Q: The target is an acyltransferase from Leyella stercorea, possibly just one domain of it: MKNKIRKWLMNDIASLEIMPSKIRIAILNKCGADIKASRILPKCYFAGTRLIIGKNTTINFFNKFDSEFASISIGENVGIGMNNLFLTTSHKMGRQNKRAGETLHAPIVIEDNCWLGSNIVVCPGVTIKRGCVVASGSVVTEDCCSNGFYAGVPAKLKRIIE

The starting binder is a nanobody: EVQLLESGGGLVQPGGSLRLSCAASGRIADALVLAWFRQAPGKERELVSEINRKGNIVYADSVKGRFTISRDNSKNTLYLQMNSLKPEDTAVYYCNALMYRDSRLKLYWGQGTLVTVSS

Modelled complex:
Amino acid sequence: MKNKIRKWLMNDIASLEIMPSKIRIAILNKCGADIKASRILPKCYFAGTRLIIGKNTTINFFNKFDSEFASISIGENVGIGMNNLFLTTSHKMGRQNKRAGETLHAPIVIEDNCWLGSNIVVCPGVTIKRGCVVASGSVVTEDCCSNGFYAGVPAKLKRIIE
Amino acid sequence: EVQLLESGGGLVQPGGSLRLSCAASGRIADALVLAWFRQAPGKERELVSEINRKGNIVYADSVKGRFTISRDNSKNTLYLQMNSLKPEDTAVYYCNALMYRDSRLKLYWGQGTLVTVSS
């Protein structure tokens, strides 16, 4: 399947408001994603096909997955709110004449049972371990330990959740 | 618990070759993603290459055309063939596997193997 057609299917057909979630997922999997029985709401953007989602996970509207050059993997029983940005691409900090230097890619892993709010940025290479809660508006730049409540810019551990 | 053990690192001259191996104690055929990372002194860990369950491979731009990732599921081993090595490739190389174990999605890391490219 040609890459242009694949991106059209994922972003202009599967993402349509009227598309039932099961059909949306089937289209995404046909394009190369690995998505189990879960729920994906409309109007998400997929830069590539390296997306893995476990069962009983819900992904709300307007999430953006930078999934072309490194994997984004989301476990089971994860809740993801609206308008989050999952980045797998960054740059080494360059010299004064061009700060965006050499391109780097690093995968994202969100383990089982996590709850991410809305308007969150997850940076390349971050692992959010099992059972974390990430507050809306956070920028996650480092790994999150299991059962942590994280918030802020940059996100910091606020407490361990029972 | 899955254990990953890297081997094949060492000292090599620029332009040389090394083959890294990562032996797994579990079935790598079940892995969702297998990957090599590297970390140079004072630098952040970076992705070198990954292969997913569907067999799709990506490489970092800095190694494309020189490095080849492969796996042998019967031997539970992930490989990285590194050719045309440069001093910039000097780093500790880690293998990495994402898989379900005991109904839990888990990310497993090896301990690393040092590659030094120097005259």

Numbering each chain sequentially, without an antibody scheme, where do they meet?

A: The nanobody's CDR2 loop lies against target Asp34, Arg50 and Ser71, while CDR3 reaches target Glu76, Val109, Asp112 and Arg130. CDR1 touches target Ile52, and the framework rests on target residues including Pro107. Every structure and effect on binding here is a computer prediction, not a measurement.

Q: What happens with isoleucine in place of binder Glu50 and tryptophan in place of Asn56?

A: Glu50 forms a salt bridge with target Arg50 and hydrogen-bonds to target Ser71; Asn56's backbone bonds to that same arginine. The variant scores far below the starting design, our reference. It has no reliable pose, so lost polar pairing and added bulk are only possible explanations.

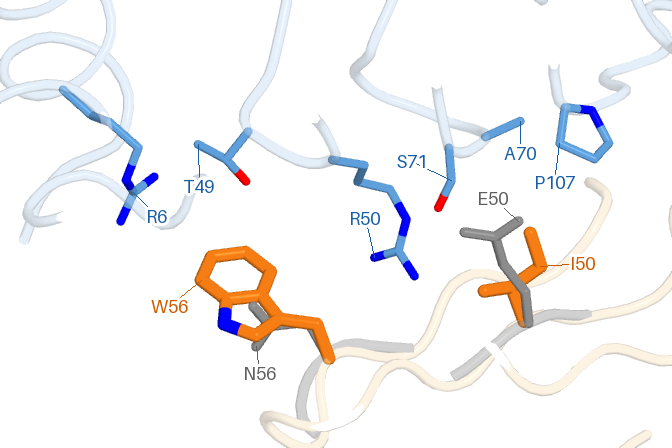
Binder Ile50 and Trp56 overlaid on the reference pose near target Arg50 and Ser71, with old side chains gray, new ones orange and target residues blue. Only one of the repeated predictions is pictured each time, with dashes for its possible hydrogen bonds; the discussion ignores those that don't recur across predictions.

Q: And leucine in place of binder Ile51, with proline in place of Ser103?

A: Ile51 only grazes target Arg50, as Ser103 does target Glu76 and Asp112. Predicted binding is much weaker, and the nanobody cannot be placed with confidence. Such faint contacts don't explain this; the loops may change shape.

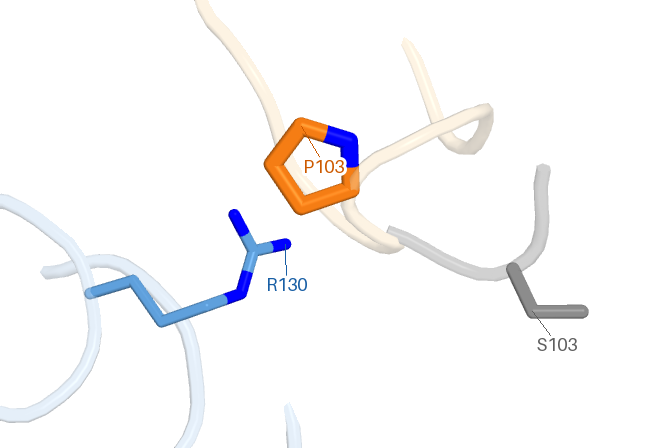
Binder Pro103 overlaid on the reference pose near target Arg130.

Q: What about threonine in place of binder Arg53 and glycine in place of Asn56?

A: Arg53 makes a salt bridge with target Asp34, close to the like-charged target Lys36, and Asn56 has its backbone bond to target Arg50. Predicted affinity falls sharply. No dependable pose emerges, perhaps because a charge pair is removed or glycine loosens the loop.

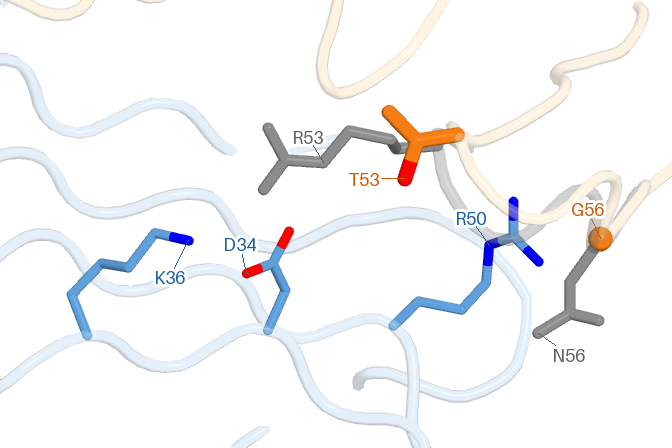
Binder Thr53 and Gly56 overlaid on the reference pose near target Asp34, Lys36 and Arg50.

Q: How does serine in place of binder Asn56 fare?

A: Asparagine bonds to target Arg50 through its backbone alone. The mutation is predicted to be beneficial, and this variant becomes the reference. Serine keeps that bond and adds a side-chain hydrogen bond to the arginine, so its short hydroxyl group seems well positioned.

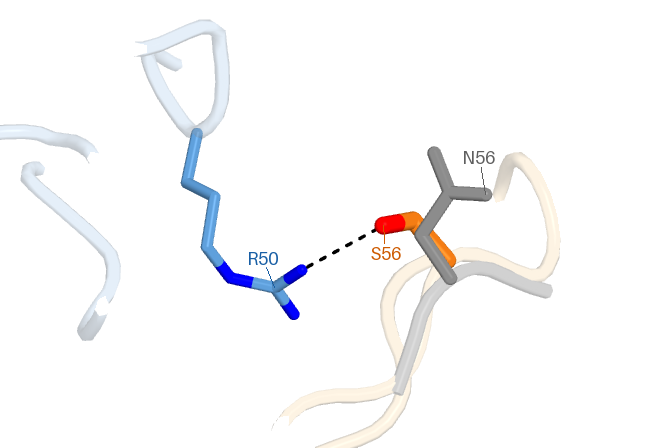
Serine in place of binder Asn56, beside target Arg50.

Q: What of alanine in place of binder Val33 and histidine in place of Arg53?

A: Val33 brushes target Ile52, Ser71 and Ser73, while Arg53 pairs with target Asp34. This variant scores far below the reference, and its placement is uncertain. Histidine, shorter and mostly neutral, probably cannot sustain the salt bridge, though the alanine may also contribute.

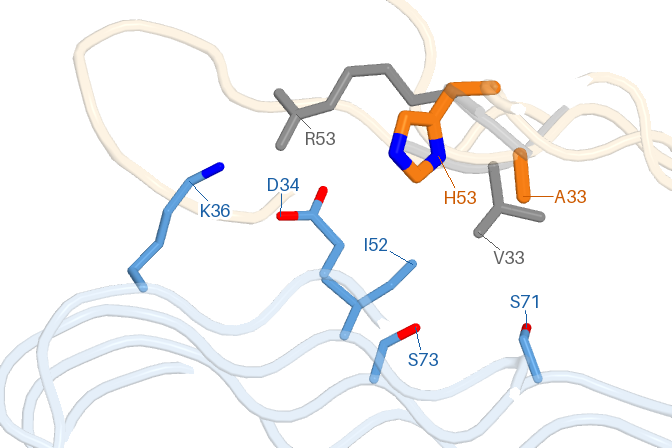
Binder His53 and Ala33 with target Asp34, Lys36, Ile52, Ser71 and Ser73.

Q: And tryptophan in place of binder Asn52?

A: Asn52 has only marginal contact with target Arg50. The mutation is predicted to be strongly deleterious. There is no trustworthy pose to inspect, but the large ring system may simply not fit.

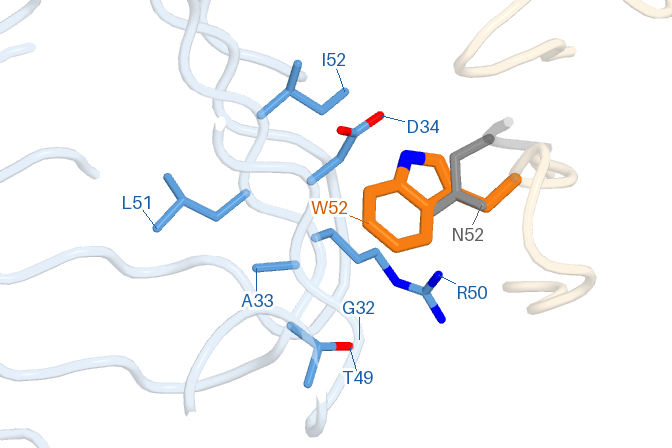
Binder Trp52 with target residues including Asp34, Arg50 and Ile52.

Q: What comes of histidine in place of binder Glu50 and lysine in place of Val58?

A: Glu50 engages target Arg50, Ala70 and Ser71, and Val58 rests against target Arg50 and Phe69. Predicted binding is weaker. The nanobody docks differently: His50 hydrogen-bonds to target Trp8 and touches target Ile13, while Lys58 pairs with target Asp12. A more positive surface facing target Arg50 plausibly disfavors the original site.

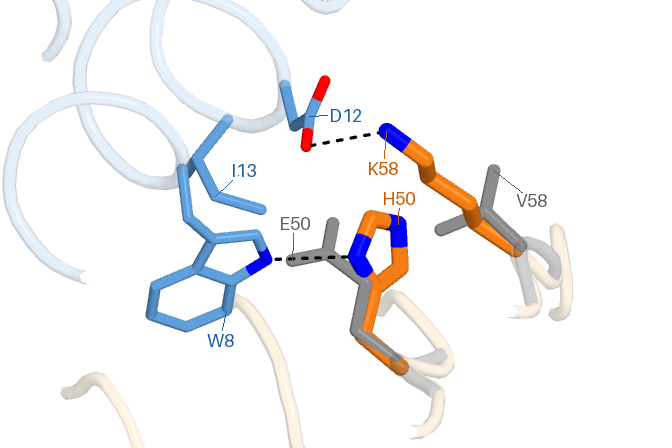
Binder His50 and Lys58 near target Trp8, Asp12 and Ile13, with the reference overlaid on the variant's pose.

Q: How about leucine in place of binder Asn52 and alanine in place of Val58?

A: Asn52 skims target Arg50, and Val58 contacts both that arginine and target Phe69. Predicted affinity rises, making this the reference. Leu52 nestles against target Arg50, Ile52 and Ser71. The arginine also touches Ala58 and gains a bond to binder Ile57's backbone, but loses its salt bridge to binder Glu50. Leucine may fill space too tight for tryptophan, though neither mutation is isolated.

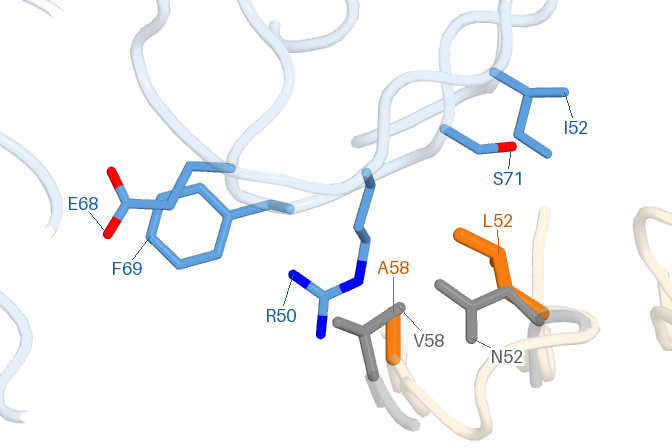
Binder Leu52 and Ala58 with target Arg50, Ile52, Phe69 and Ser71.

Q: What about arginine in place of binder Lys54 and phenylalanine in place of Leu105?

A: Lys54 bonds to the backbone of target Asn29 and Ala33, and Leu105's backbone bonds to target Asp112. The variant scores far below the reference. Those bonds survive, and Phe105 adds packing along target Ser73 to Gly75. However, binder Leu98, Tyr100 and Arg104 lose contacts with target Val109, Asp112 and Arg130, respectively. The ring may displace CDR3, although Arg54 could share the blame.

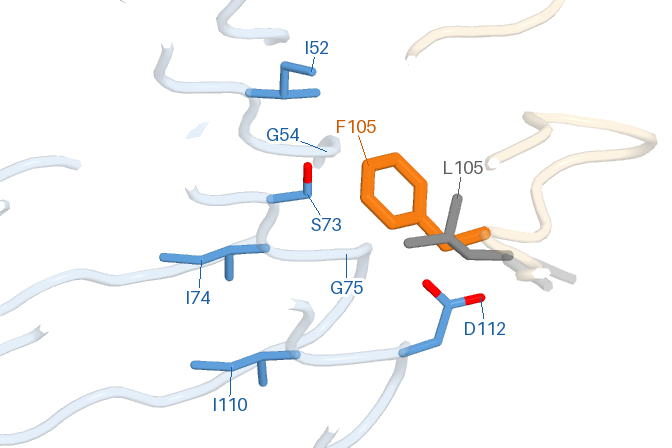
Binder Phe105 with target Ser73, Ile74, Gly75 and Asp112.

Q: And phenylalanine in place of binder Leu32, with arginine in place of Leu52?

A: Both leucines lie against target Ile52, and Leu52 also meets target Arg50 and Ser71. Predicted affinity falls steeply, leaving the pose unresolved. Crowding, or a positive charge beside target Arg50, could be responsible.

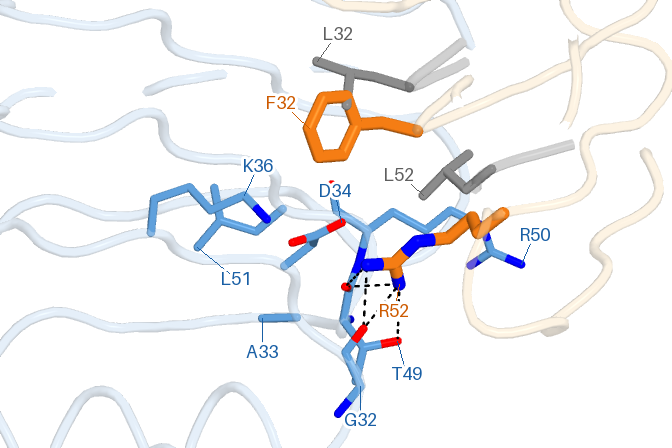
Binder Arg52 and Phe32 with target Asp34, Lys36 and Arg50.

Q: What happens with glutamine in place of binder Leu32 and isoleucine in place of Val33?

A: Leu32 presses against target Ile52, which Val33 touches only lightly. The pair is predicted to be strongly deleterious. Ile33 now packs there, but Gln32 makes little contact, and binder Leu52 leaves target Ile52 and Ser71. Polar glutamine may disrupt a small hydrophobic cluster.

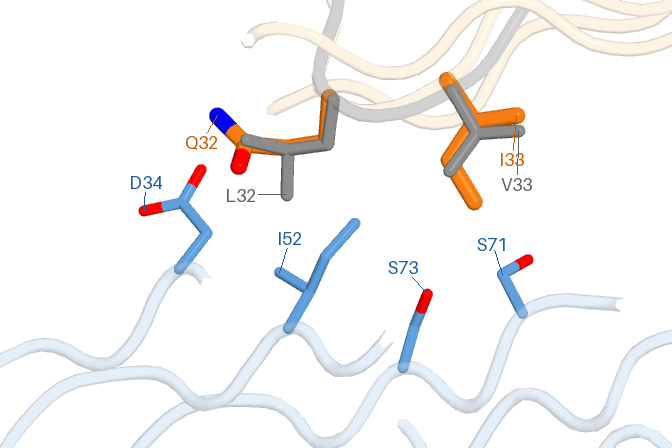
Binder Gln32 and Ile33 with target Asp34, Ile52, Ser71 and Ser73.

Q: How does alanine in place of binder Leu98 do?

A: Leu98 sits against target Val109. The variant scores below the reference. Alanine makes no consistent target contact, and binder Leu52 loses some packing too, suggesting that the larger hydrophobic side chain helps seat the nanobody.

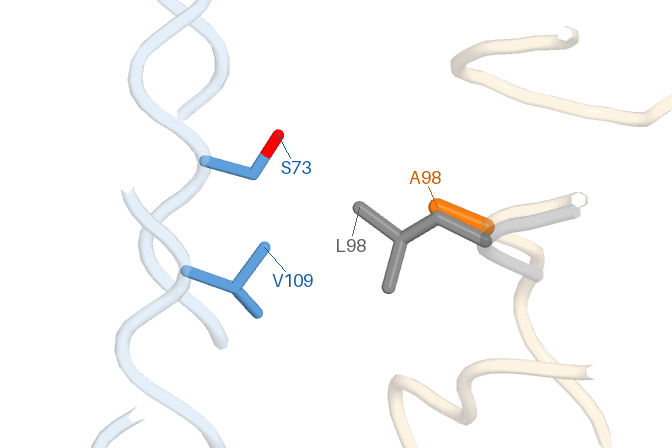
Alanine in place of binder Leu98, near target Ser73 and Val109.

Q: What of tyrosine in place of binder Arg53 and proline in place of Ile57?

A: Arg53 pairs with target Asp34, and Ile57's backbone bonds to target Arg50. Predicted binding is far weaker, with no convincing docking arrangement. Tyrosine cannot form the salt bridge and proline constrains the backbone, so either could unsettle CDR2.

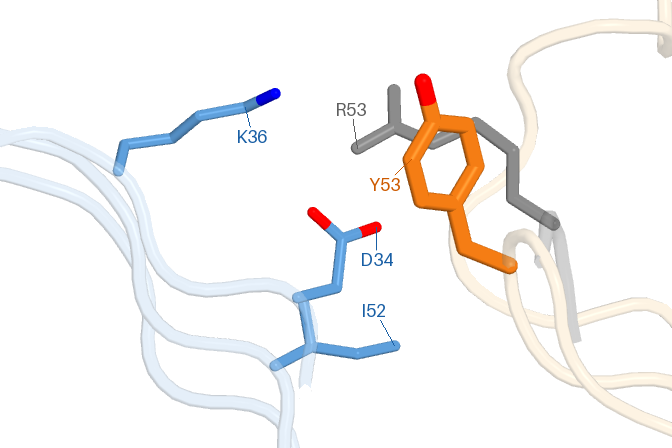
Binder Tyr53 overlaid on the reference pose near target Asp34, Lys36 and Ile52.

Q: And glutamine in place of binder Leu52, with tyrosine in place of Ile57?

A: Leu52 contacts target Arg50, Ile52 and Ser71, while Ile57 contributes its backbone bond. Predicted affinity falls a long way. Tyr57 keeps that bond, but Gln52 packs only against the arginine, and binder Leu47, Glu50 and Lys54 also shed contacts. This fits a preference for leucine at position 52, without ruling out an effect of tyrosine.

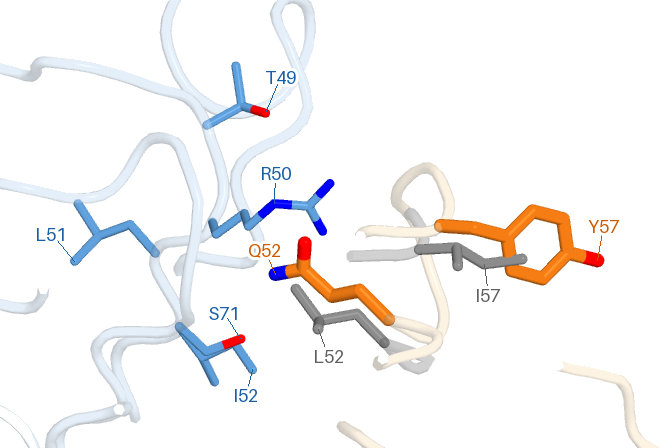
Binder Gln52 and Tyr57 with target Arg50, Ile52 and Ser71.

Q: What about arginine in place of binder Leu98?

A: The leucine's partner is target Val109. This mutation is predicted to be deleterious. Arginine retains that contact and adds hydrogen bonds to target Ser71 and Ser73, but binder Leu52 parts from target Ser71 and binder Tyr100 loses its bond to target Asp112. The new bonds may not repay the cost of accommodating a long, charged side chain.

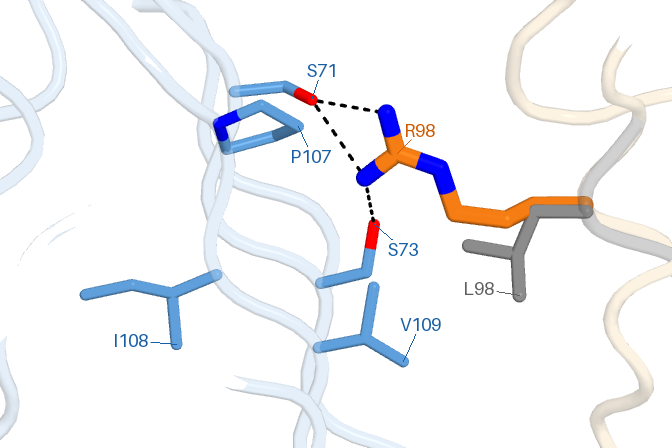
Binder Arg98 with target Ser71, Ser73 and Val109.

Q: How about valine in place of binder Ile57 and arginine in place of Tyr100?

A: Ile57 has its backbone bond to target Arg50; Tyr100 leans on target Glu76 and hydrogen-bonds to target Asp112. Predicted binding is stronger, and the variant becomes the reference. Arg100 forms salt bridges with both acids, while Val57 hardly reaches target Arg50. Binder Glu50 regains its salt bridge, although binder Leu52 and Leu98 lose packing. Charge complementarity at position 100 is the likeliest reason, but the mutations cannot be separated.

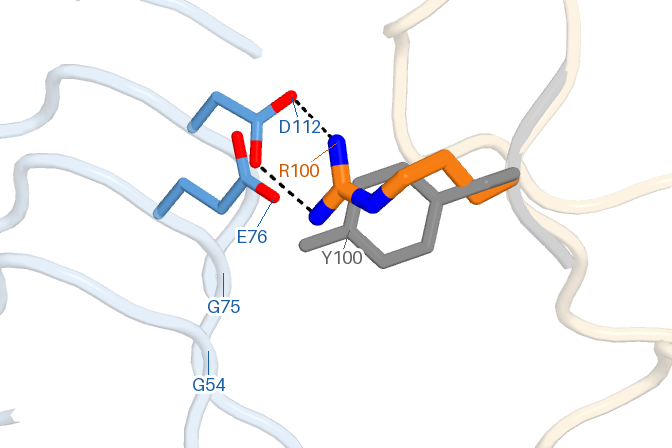
Binder Arg100 with target Gly54, Gly75, Glu76 and Asp112.

Q: And leucine in place of binder Arg104?

A: Arg104 lies against target Arg130, positive beside positive. The mutation is predicted to be roughly neutral, so the reference stands. Leucine keeps the packing without the like charge, but binder Leu105's backbone bond to target Asp112 disappears. The effects may cancel.

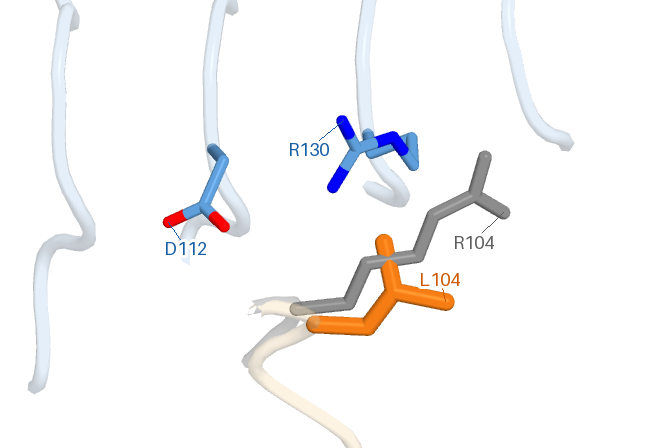
Binder Leu104 with target Asp112 and Arg130.

Q: Which design comes out best overall?

A: The nanobody carrying Leu52, Ser56, Val57, Ala58 and Arg100, which scores far above the start and has a confidently predicted interface.

Its sequence is: EVQLLESGGGLVQPGGSLRLSCAASGRIADALVLAWFRQAPGKERELVSEILRKGSVAYADSVKGRFTISRDNSKNTLYLQMNSLKPEDTAVYYCNALMRRDSRLKLYWGQGTLVTVSS

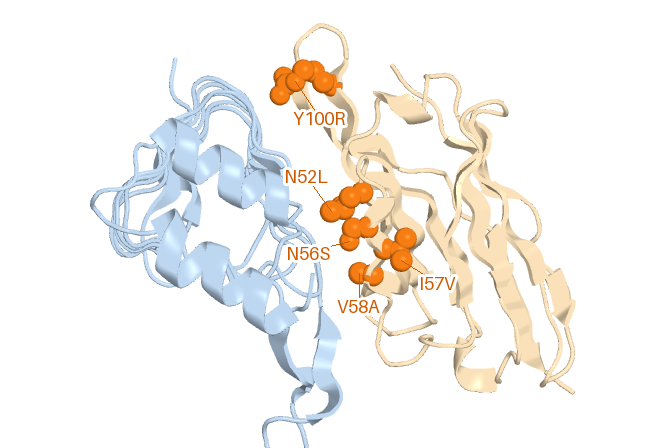
The whole final complex, with the target pale blue, the binder pale orange and side chains that differ from the start as orange spheres.

Q: What does this target want from a binder?

A: The predictions favor matching its exposed charges: binder Arg100 against target Glu76 and Asp112, binder Arg53 against target Asp34, and binder Glu50 by target Arg50 and Ser71, although that last salt bridge comes and goes. These preferences rest on paired mutations. The clearest single gain is a small hydrogen-bonding serine at binder position 56, facing target Arg50.

They also favor medium-sized hydrophobic side chains, with leucine at binder positions 32, 52 and 98, even though Leu98's packing fades in the best design. Binder Phe37 and Leu47 supply framework contact with target Pro107, and binder position 104 tolerates either arginine or leucine.

They argue against tryptophan at binder position 52 and alanine or arginine at 98, and less certainly against polar replacements for Leu32 or Leu52 and prolines at 57 or 103. Extra local contacts do not ensure stronger predicted binding when other parts of the interface pull away.